The target is a cullin neddylation domain-containing protein from Protostomia, possibly just one domain of it: MGDCVQLRILRTQEAIVKILKMRKRLSNAQLQTELVEMLKNMFLPSKKLIKEQIEWLIEHKYMRRDEDSINVFVYMA

The starting binder is a nanobody: EVQLVESGGGLVQPGGSLRLSCAASGRTLNNFVLGWFRQAPGQEREFVALIEWDDGDTDYSDSAKGRFTISRDNAKNTVYLQMNSLKPEDTGVYFCAAGHEDDDPAGYWGQGTQVTVSS

Numbering runs sequentially along each chain rather than by an antibody scheme. The complexes are computer models, so every contact and binding outcome here is predicted, not measured.

The nanobody sits over the target's loop from Asp66 to Asn71. Binder Val33, Phe37 and Leu50 pack against target Ile70, and binder Arg45 and Trp109 meet target Asp68. Acidic CDR2 residues form salt bridges with target Lys47, Lys51 and Arg65, while Asp104 in CDR3 pairs with target Arg25. Each variant is compared with the parent sequence, the best design up to that point. All mutations are in the binder.

## Tyrosine at 105

Our model suggests that tyrosine in place of Pro105 severely hinders recognition of the target. This CDR3 proline only grazes target Ser69, Ile70 and Val72. The variant cannot be placed with confidence, so we cannot tell what the aromatic ring disturbs.

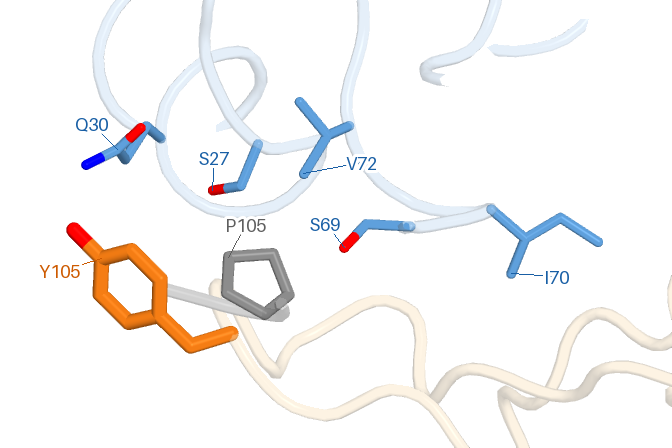
Tyrosine (orange) in place of Pro105 (gray), with target Ser69, Ile70 and Val72 in blue. Throughout, dashed lines are the polar contacts of just the one model drawn; the text counts only contacts that most of the models share.

## Serine at 35

Serine in place of Gly35 appears highly detrimental to predicted binding. The glycine, in CDR1, lies just within reach of target Ile70. No reliable pose emerges, but even a small polar side chain may crowd the isoleucine.

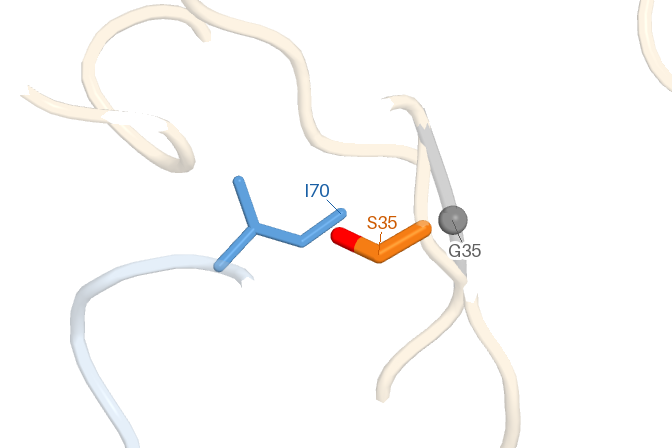
Serine in place of Gly35, overlaid on the parent's pose by target Ile70.

## Serine at 50

Think of serine in place of Leu50 as a predicted downgrade to binding. The CDR2 leucine packs against target Ile70 and Asn71. The variant's pose is uncertain, though a short hydroxyl side chain would probably leave that greasy isoleucine less well covered.

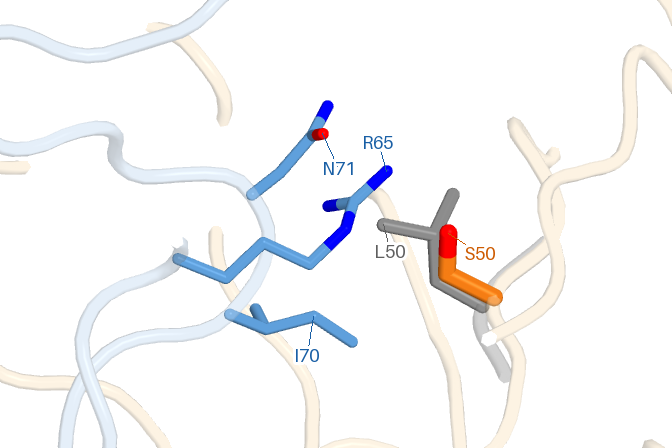
Serine in place of Leu50, with target Arg65, Ile70 and Asn71.

## Phenylalanine at 34

With phenylalanine in place of Leu34, predicted affinity falls sharply. The leucine hardly meets target Ile70, and the variant finds no dependable pose. This position usually points into a nanobody's core, so the ring may disturb the support under CDR1.

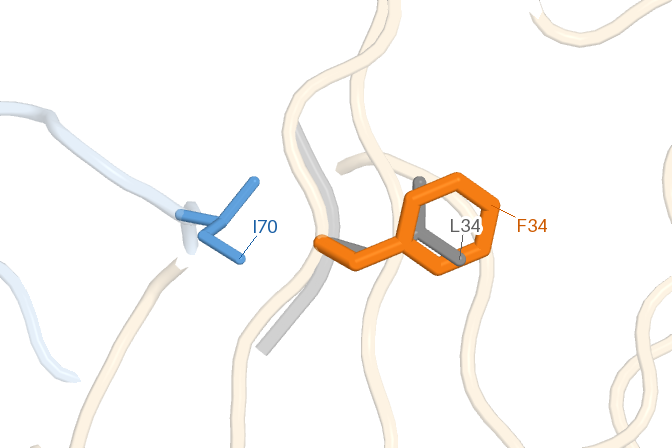
Phenylalanine in place of Leu34, overlaid on the parent's pose near target Ile70.

## Positions 34, 52, 57 and 105

Our model suggests that isoleucine in place of Leu34, tryptophan in place of Glu52, serine in place of Asp57 and glycine in place of Pro105 together greatly weaken recognition. In the parent, both acids pair with target Lys47, and Asp57 also reaches target Lys51. Losing those charges could matter, but with no trustworthy pose and simultaneous mutations, the cause stays open.

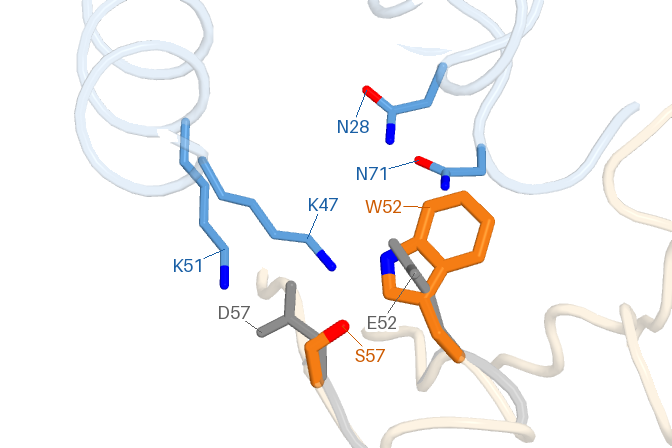
Tryptophan in place of Glu52 and serine in place of Asp57, overlaid on the parent's pose near target Lys47 and Lys51.

## Tryptophan at 105

Tryptophan in place of Pro105 appears very damaging to modelled binding. As with tyrosine, the light contact with target Ser69, Ile70 and Val72 gives way to an unresolved pose. A broad, rigid ring may fit poorly here.

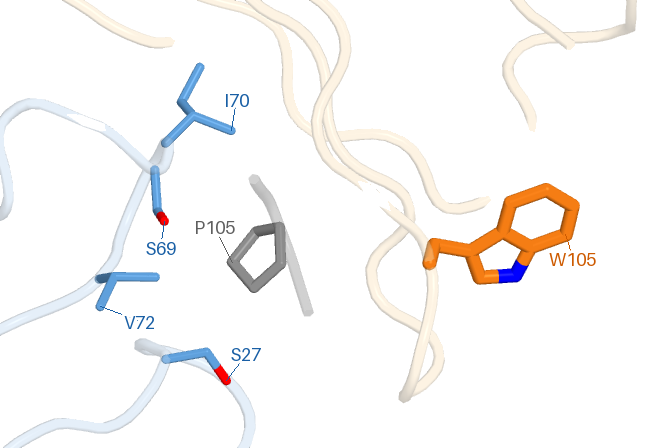
Tryptophan in place of Pro105, overlaid on the parent's pose by target Ser69, Ile70 and Val72.

## Threonine at 105

Think of threonine in place of Pro105 as a large predicted downgrade. Again no convincing complex forms. Threonine is small, so bulk alone cannot account for the losses at this position.

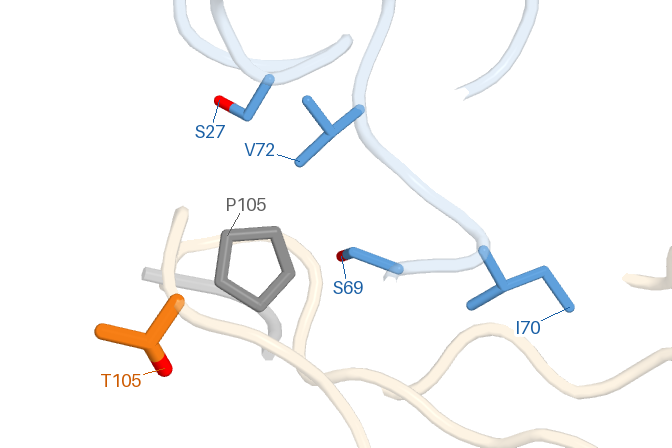
Threonine in place of Pro105, with target Ser69, Ile70 and Val72.

## Proline at 101

With proline in place of Glu101, expected affinity decreases. The glutamate merely brushes target Ser27, Ala29 and Asn71, and the variant's placement is unsure. Proline removes a backbone NH and restricts the chain, which might reshape CDR3.

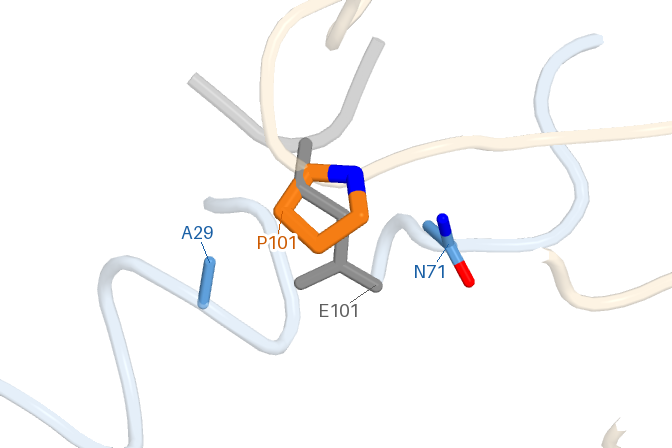
Proline in place of Glu101, with target Ala29 and Asn71.

## Positions 57, 97, 104 and 105

Our model suggests that methionine in place of Asp57, aspartate in place of Ala97, lysine in place of Asp104 and phenylalanine in place of Pro105 strongly hinder recognition. The set removes the acid serving target Lys47 and Lys51, puts a charge near target Ile70, and turns the partner of target Arg25 positive. Any of these could hurt, and no settled pose helps separate them.

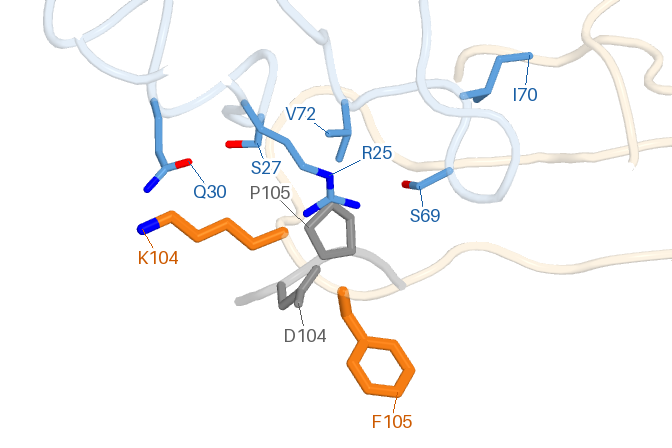
Phenylalanine in place of Pro105 and lysine in place of Asp104, with target Arg25, Ser69, Ile70 and Val72.

## Lysine at 105

Lysine in place of Pro105 appears beneficial to predicted binding, and this variant becomes the parent sequence. Where proline made glancing contact, the lysine's backbone hydrogen-bonds to target Ser69. Binder Glu101, Asp102 and Asp104 also gain backbone hydrogen bonds, to target Ser27, Gln30 and Arg25 respectively, as though CDR3 has reseated.

Simply replacing proline cannot be the reason, since the other replacements fare badly. The positive charge may help settle this very acidic loop, but the contacts do not show why lysine is special.

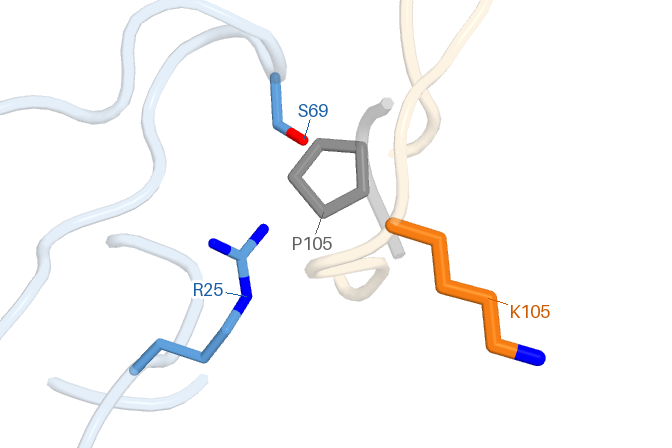
Lysine in place of Pro105, with the previous binder overlaid on the new pose by target Arg25 and Ser69.

## Asparagine at 107

Think of asparagine in place of Gly107 as a steep downgrade to predicted binding. The glycine sits at the fringe of target Asp68, and the variant has no secure pose. With its present neighbours, the loop may be unable to accommodate the asparagine.

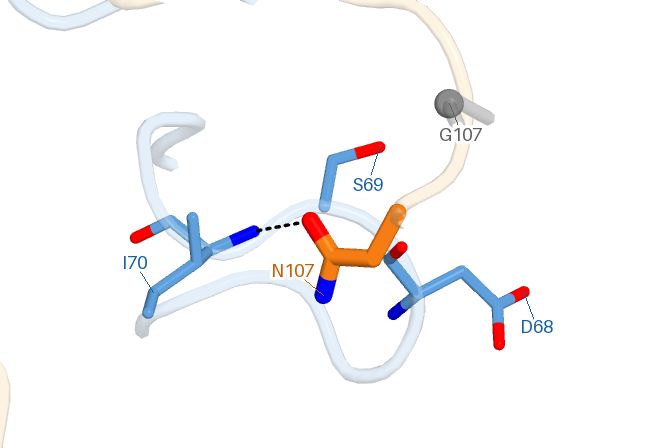
Asparagine in place of Gly107, with target Asp68, Ser69 and Ile70.

## Positions 50, 57, 59 and 102

With methionine in place of Leu50, glutamate in place of Asp57, isoleucine in place of Asp59 and leucine in place of Asp102, predicted affinity drops steeply. Isoleucine cannot keep Asp59's salt bridge to target Arg65, and the other mutations alter residues contacting target Ile70, Lys47 and Gln30. The pose is too doubtful to assign blame.

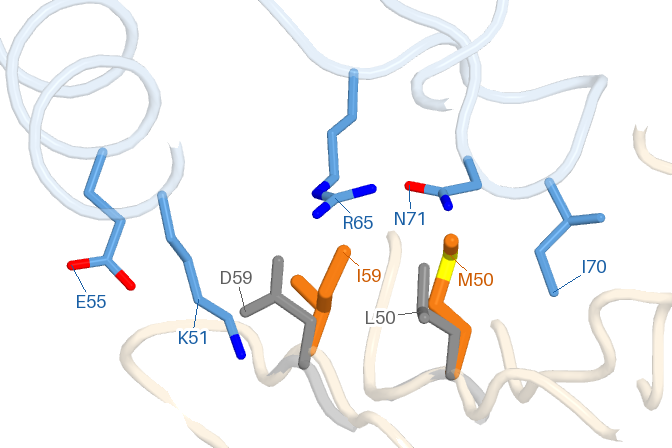
Isoleucine in place of Asp59 and methionine in place of Leu50, overlaid on the parent's pose near target Glu55, Arg65 and Ile70.

## Positions 50, 59, 97 and 102

Our model suggests that glutamate in place of Leu50, tyrosine in place of Asp59, valine in place of Ala97 and phenylalanine in place of Asp102 greatly impair recognition. Glu50 takes over the salt bridge to target Arg65, while Tyr59 rests on target Lys51 and Val97 on target Ile70. Phe102 packs against target Ala29 and Gln30, replacing a backbone hydrogen bond.

Elsewhere, binder Trp109 gains a hydrogen bond to target Asp68, but Glu101 and Asp104 lose packing on target Ala29 and Val72. A charge against Ile70 or a loosened CDR3 may outweigh the new contacts.

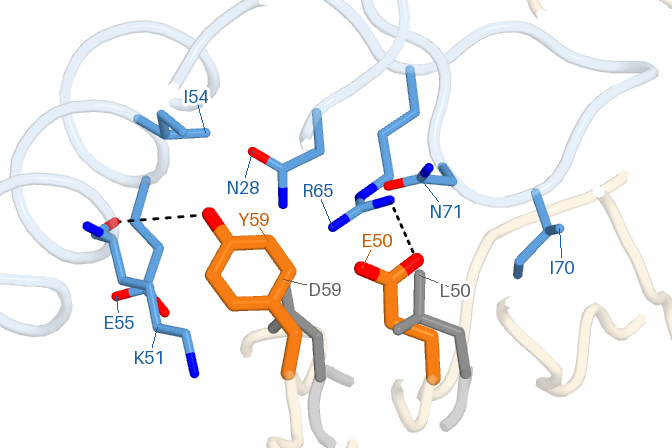
Tyrosine in place of Asp59 and glutamate in place of Leu50, with target Lys51, Arg65 and Ile70.

## Proline at 99

Proline in place of Gly99 appears strongly detrimental to computed binding. The glycine skims target Ile70, and the variant cannot be positioned reliably. Exchanging the most flexible residue for the most constrained may redirect the start of CDR3.

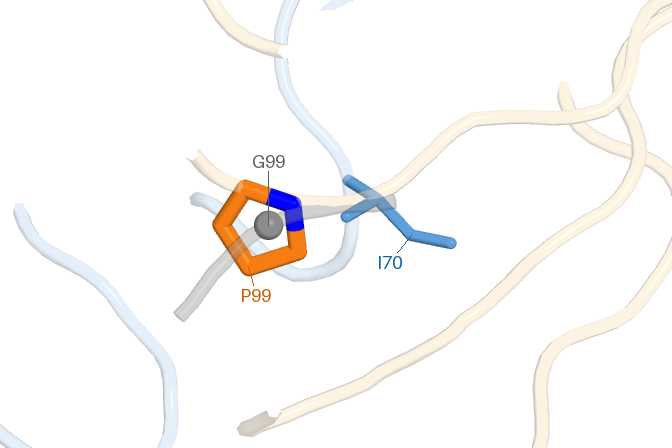
Proline in place of Gly99, overlaid on the parent's pose by target Ile70.

## Threonine at 104

Think of threonine in place of Asp104 as a predicted upgrade, and it joins the parent sequence. It keeps the backbone hydrogen bond to target Arg25 and the packing on target Leu26 and Val72, adding a backbone hydrogen bond to target Ser69 and packing on target Ser27. A neutral, branched side chain probably suits this partly nonpolar strand surface better than a carboxylate.

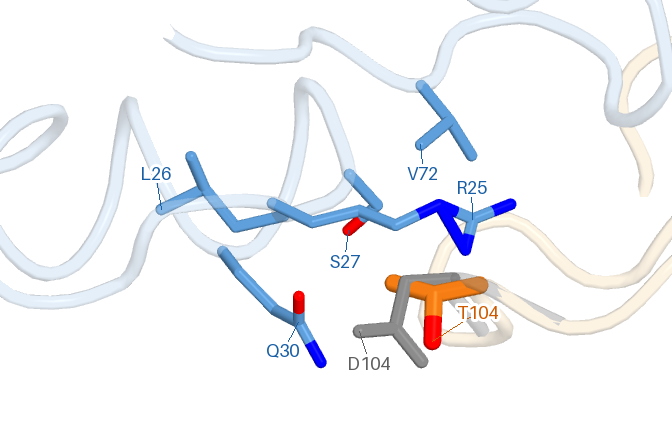
Threonine in place of Asp104, with target Arg25, Leu26, Ser27 and Val72.

## Positions 100, 103, 106 and 107

With proline in place of His100, serine in place of Asp103, proline in place of Ala106 and asparagine in place of Gly107, predicted affinity increases, and all are carried forward. Asn107 hydrogen-bonds to the backbone of target Asp68 and Ile70 and packs against target Ser69 and Ile70. Position 100 still has no steady target contact, and 103 stays peripheral. Position 106 gives up its hydrogen bond to target Ser69, binder Arg45 loses its bond to target Glu67, and Glu101 its packing on target Ala29.

Asparagine alone was unfavourable in an earlier parent, so context matters. The prolines may shape the loop to present it, or Thr104 may help, but no variant isolates the cause.

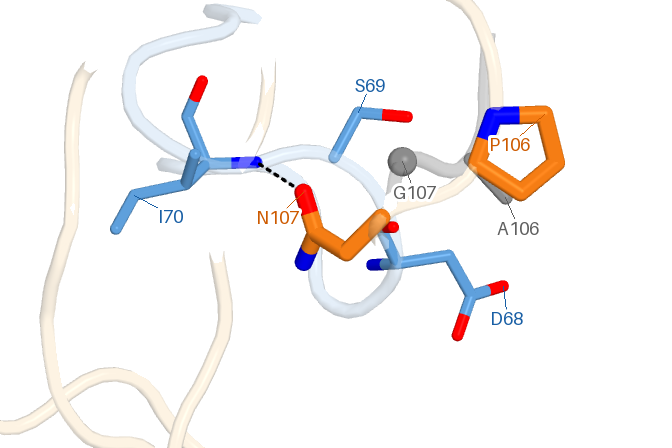
Asparagine in place of Gly107 and proline in place of Ala106, with target Asp68, Ser69 and Ile70.

## Positions 104 to 107

Our model suggests that proline in place of Thr104, alanine in place of Lys105, alanine in place of Pro106 and glycine in place of Asn107 severely hinder recognition. Pro104 holds target Ser69 and Val72 but releases target Arg25, Leu26 and Ser27, and positions 105 to 107 lose steady contact altogether. Binder Arg45 regains its bond to target Glu67 and Ala97 packs on target Ile70, apparently too little to compensate.

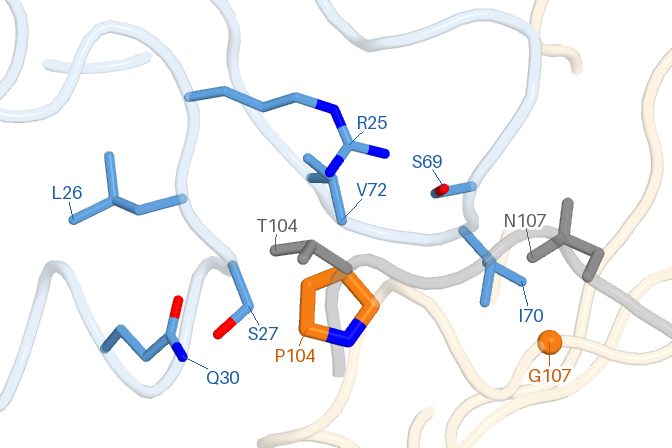
Proline in place of Thr104 and glycine in place of Asn107, with target Arg25, Ser69, Ile70 and Val72.

## Methionine at 106

Methionine in place of Pro106 appears detrimental to predicted binding. Both residues only graze target Asp68 and Ser69, and binder Arg45 even recovers its bond to target Glu67. The contacts do not explain the loss, though proline may help by stiffening the loop.

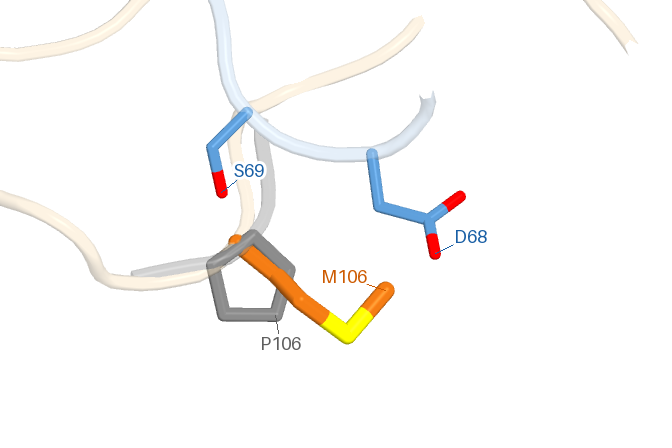
Methionine in place of Pro106, with target Asp68 and Ser69.

## What the target wants

The best design carries Pro100, Ser103, Thr104, Lys105, Pro106 and Asn107. It has a confidently modelled interface and is predicted to bind far better than the start: EVQLVESGGGLVQPGGSLRLSCAASGRTLNNFVLGWFRQAPGQEREFVALIEWDDGDTDYSDSAKGRFTISRDNAKNTVYLQMNSLKPEDTGVYFCAAGPEDSTKPNYWGQGTQVTVSS

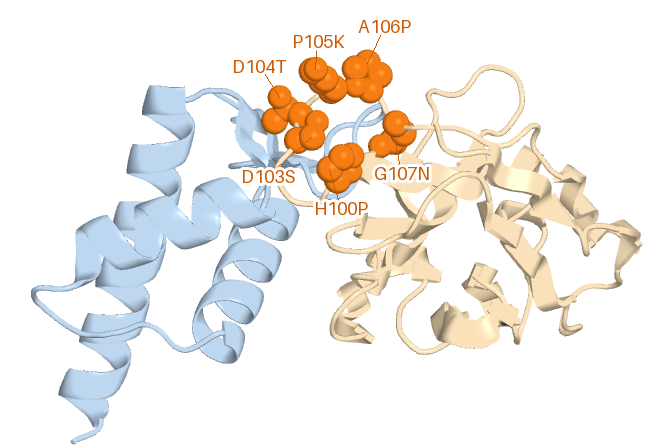
The final complex, with the target pale blue, the binder pale orange and the changed side chains as orange spheres.

The predictions favor a nonpolar seat for target Ile70, built from binder Val33, Phe37 and Leu50, with Leu34, Gly35 and Gly99 left intact nearby. They favor retaining the binder's charge pairs: Asp55 and Asp57 with target Lys47, Asp59 with target Arg65, and Lys65 with target Glu55, though none is tested alone.

In CDR3, they favor hydrogen bonds involving the backbone, along the target's Arg25 strand and its Asp68 to Ile70 loop. That means small, neutral threonine at 104, lysine at 105, and asparagine at 107 in the company of Pro100, Ser103 and Pro106. They disfavor aromatics or threonine at 105, proline at 99 or 101, a polar residue at 50, and asparagine at 107 in the unremodelled loop.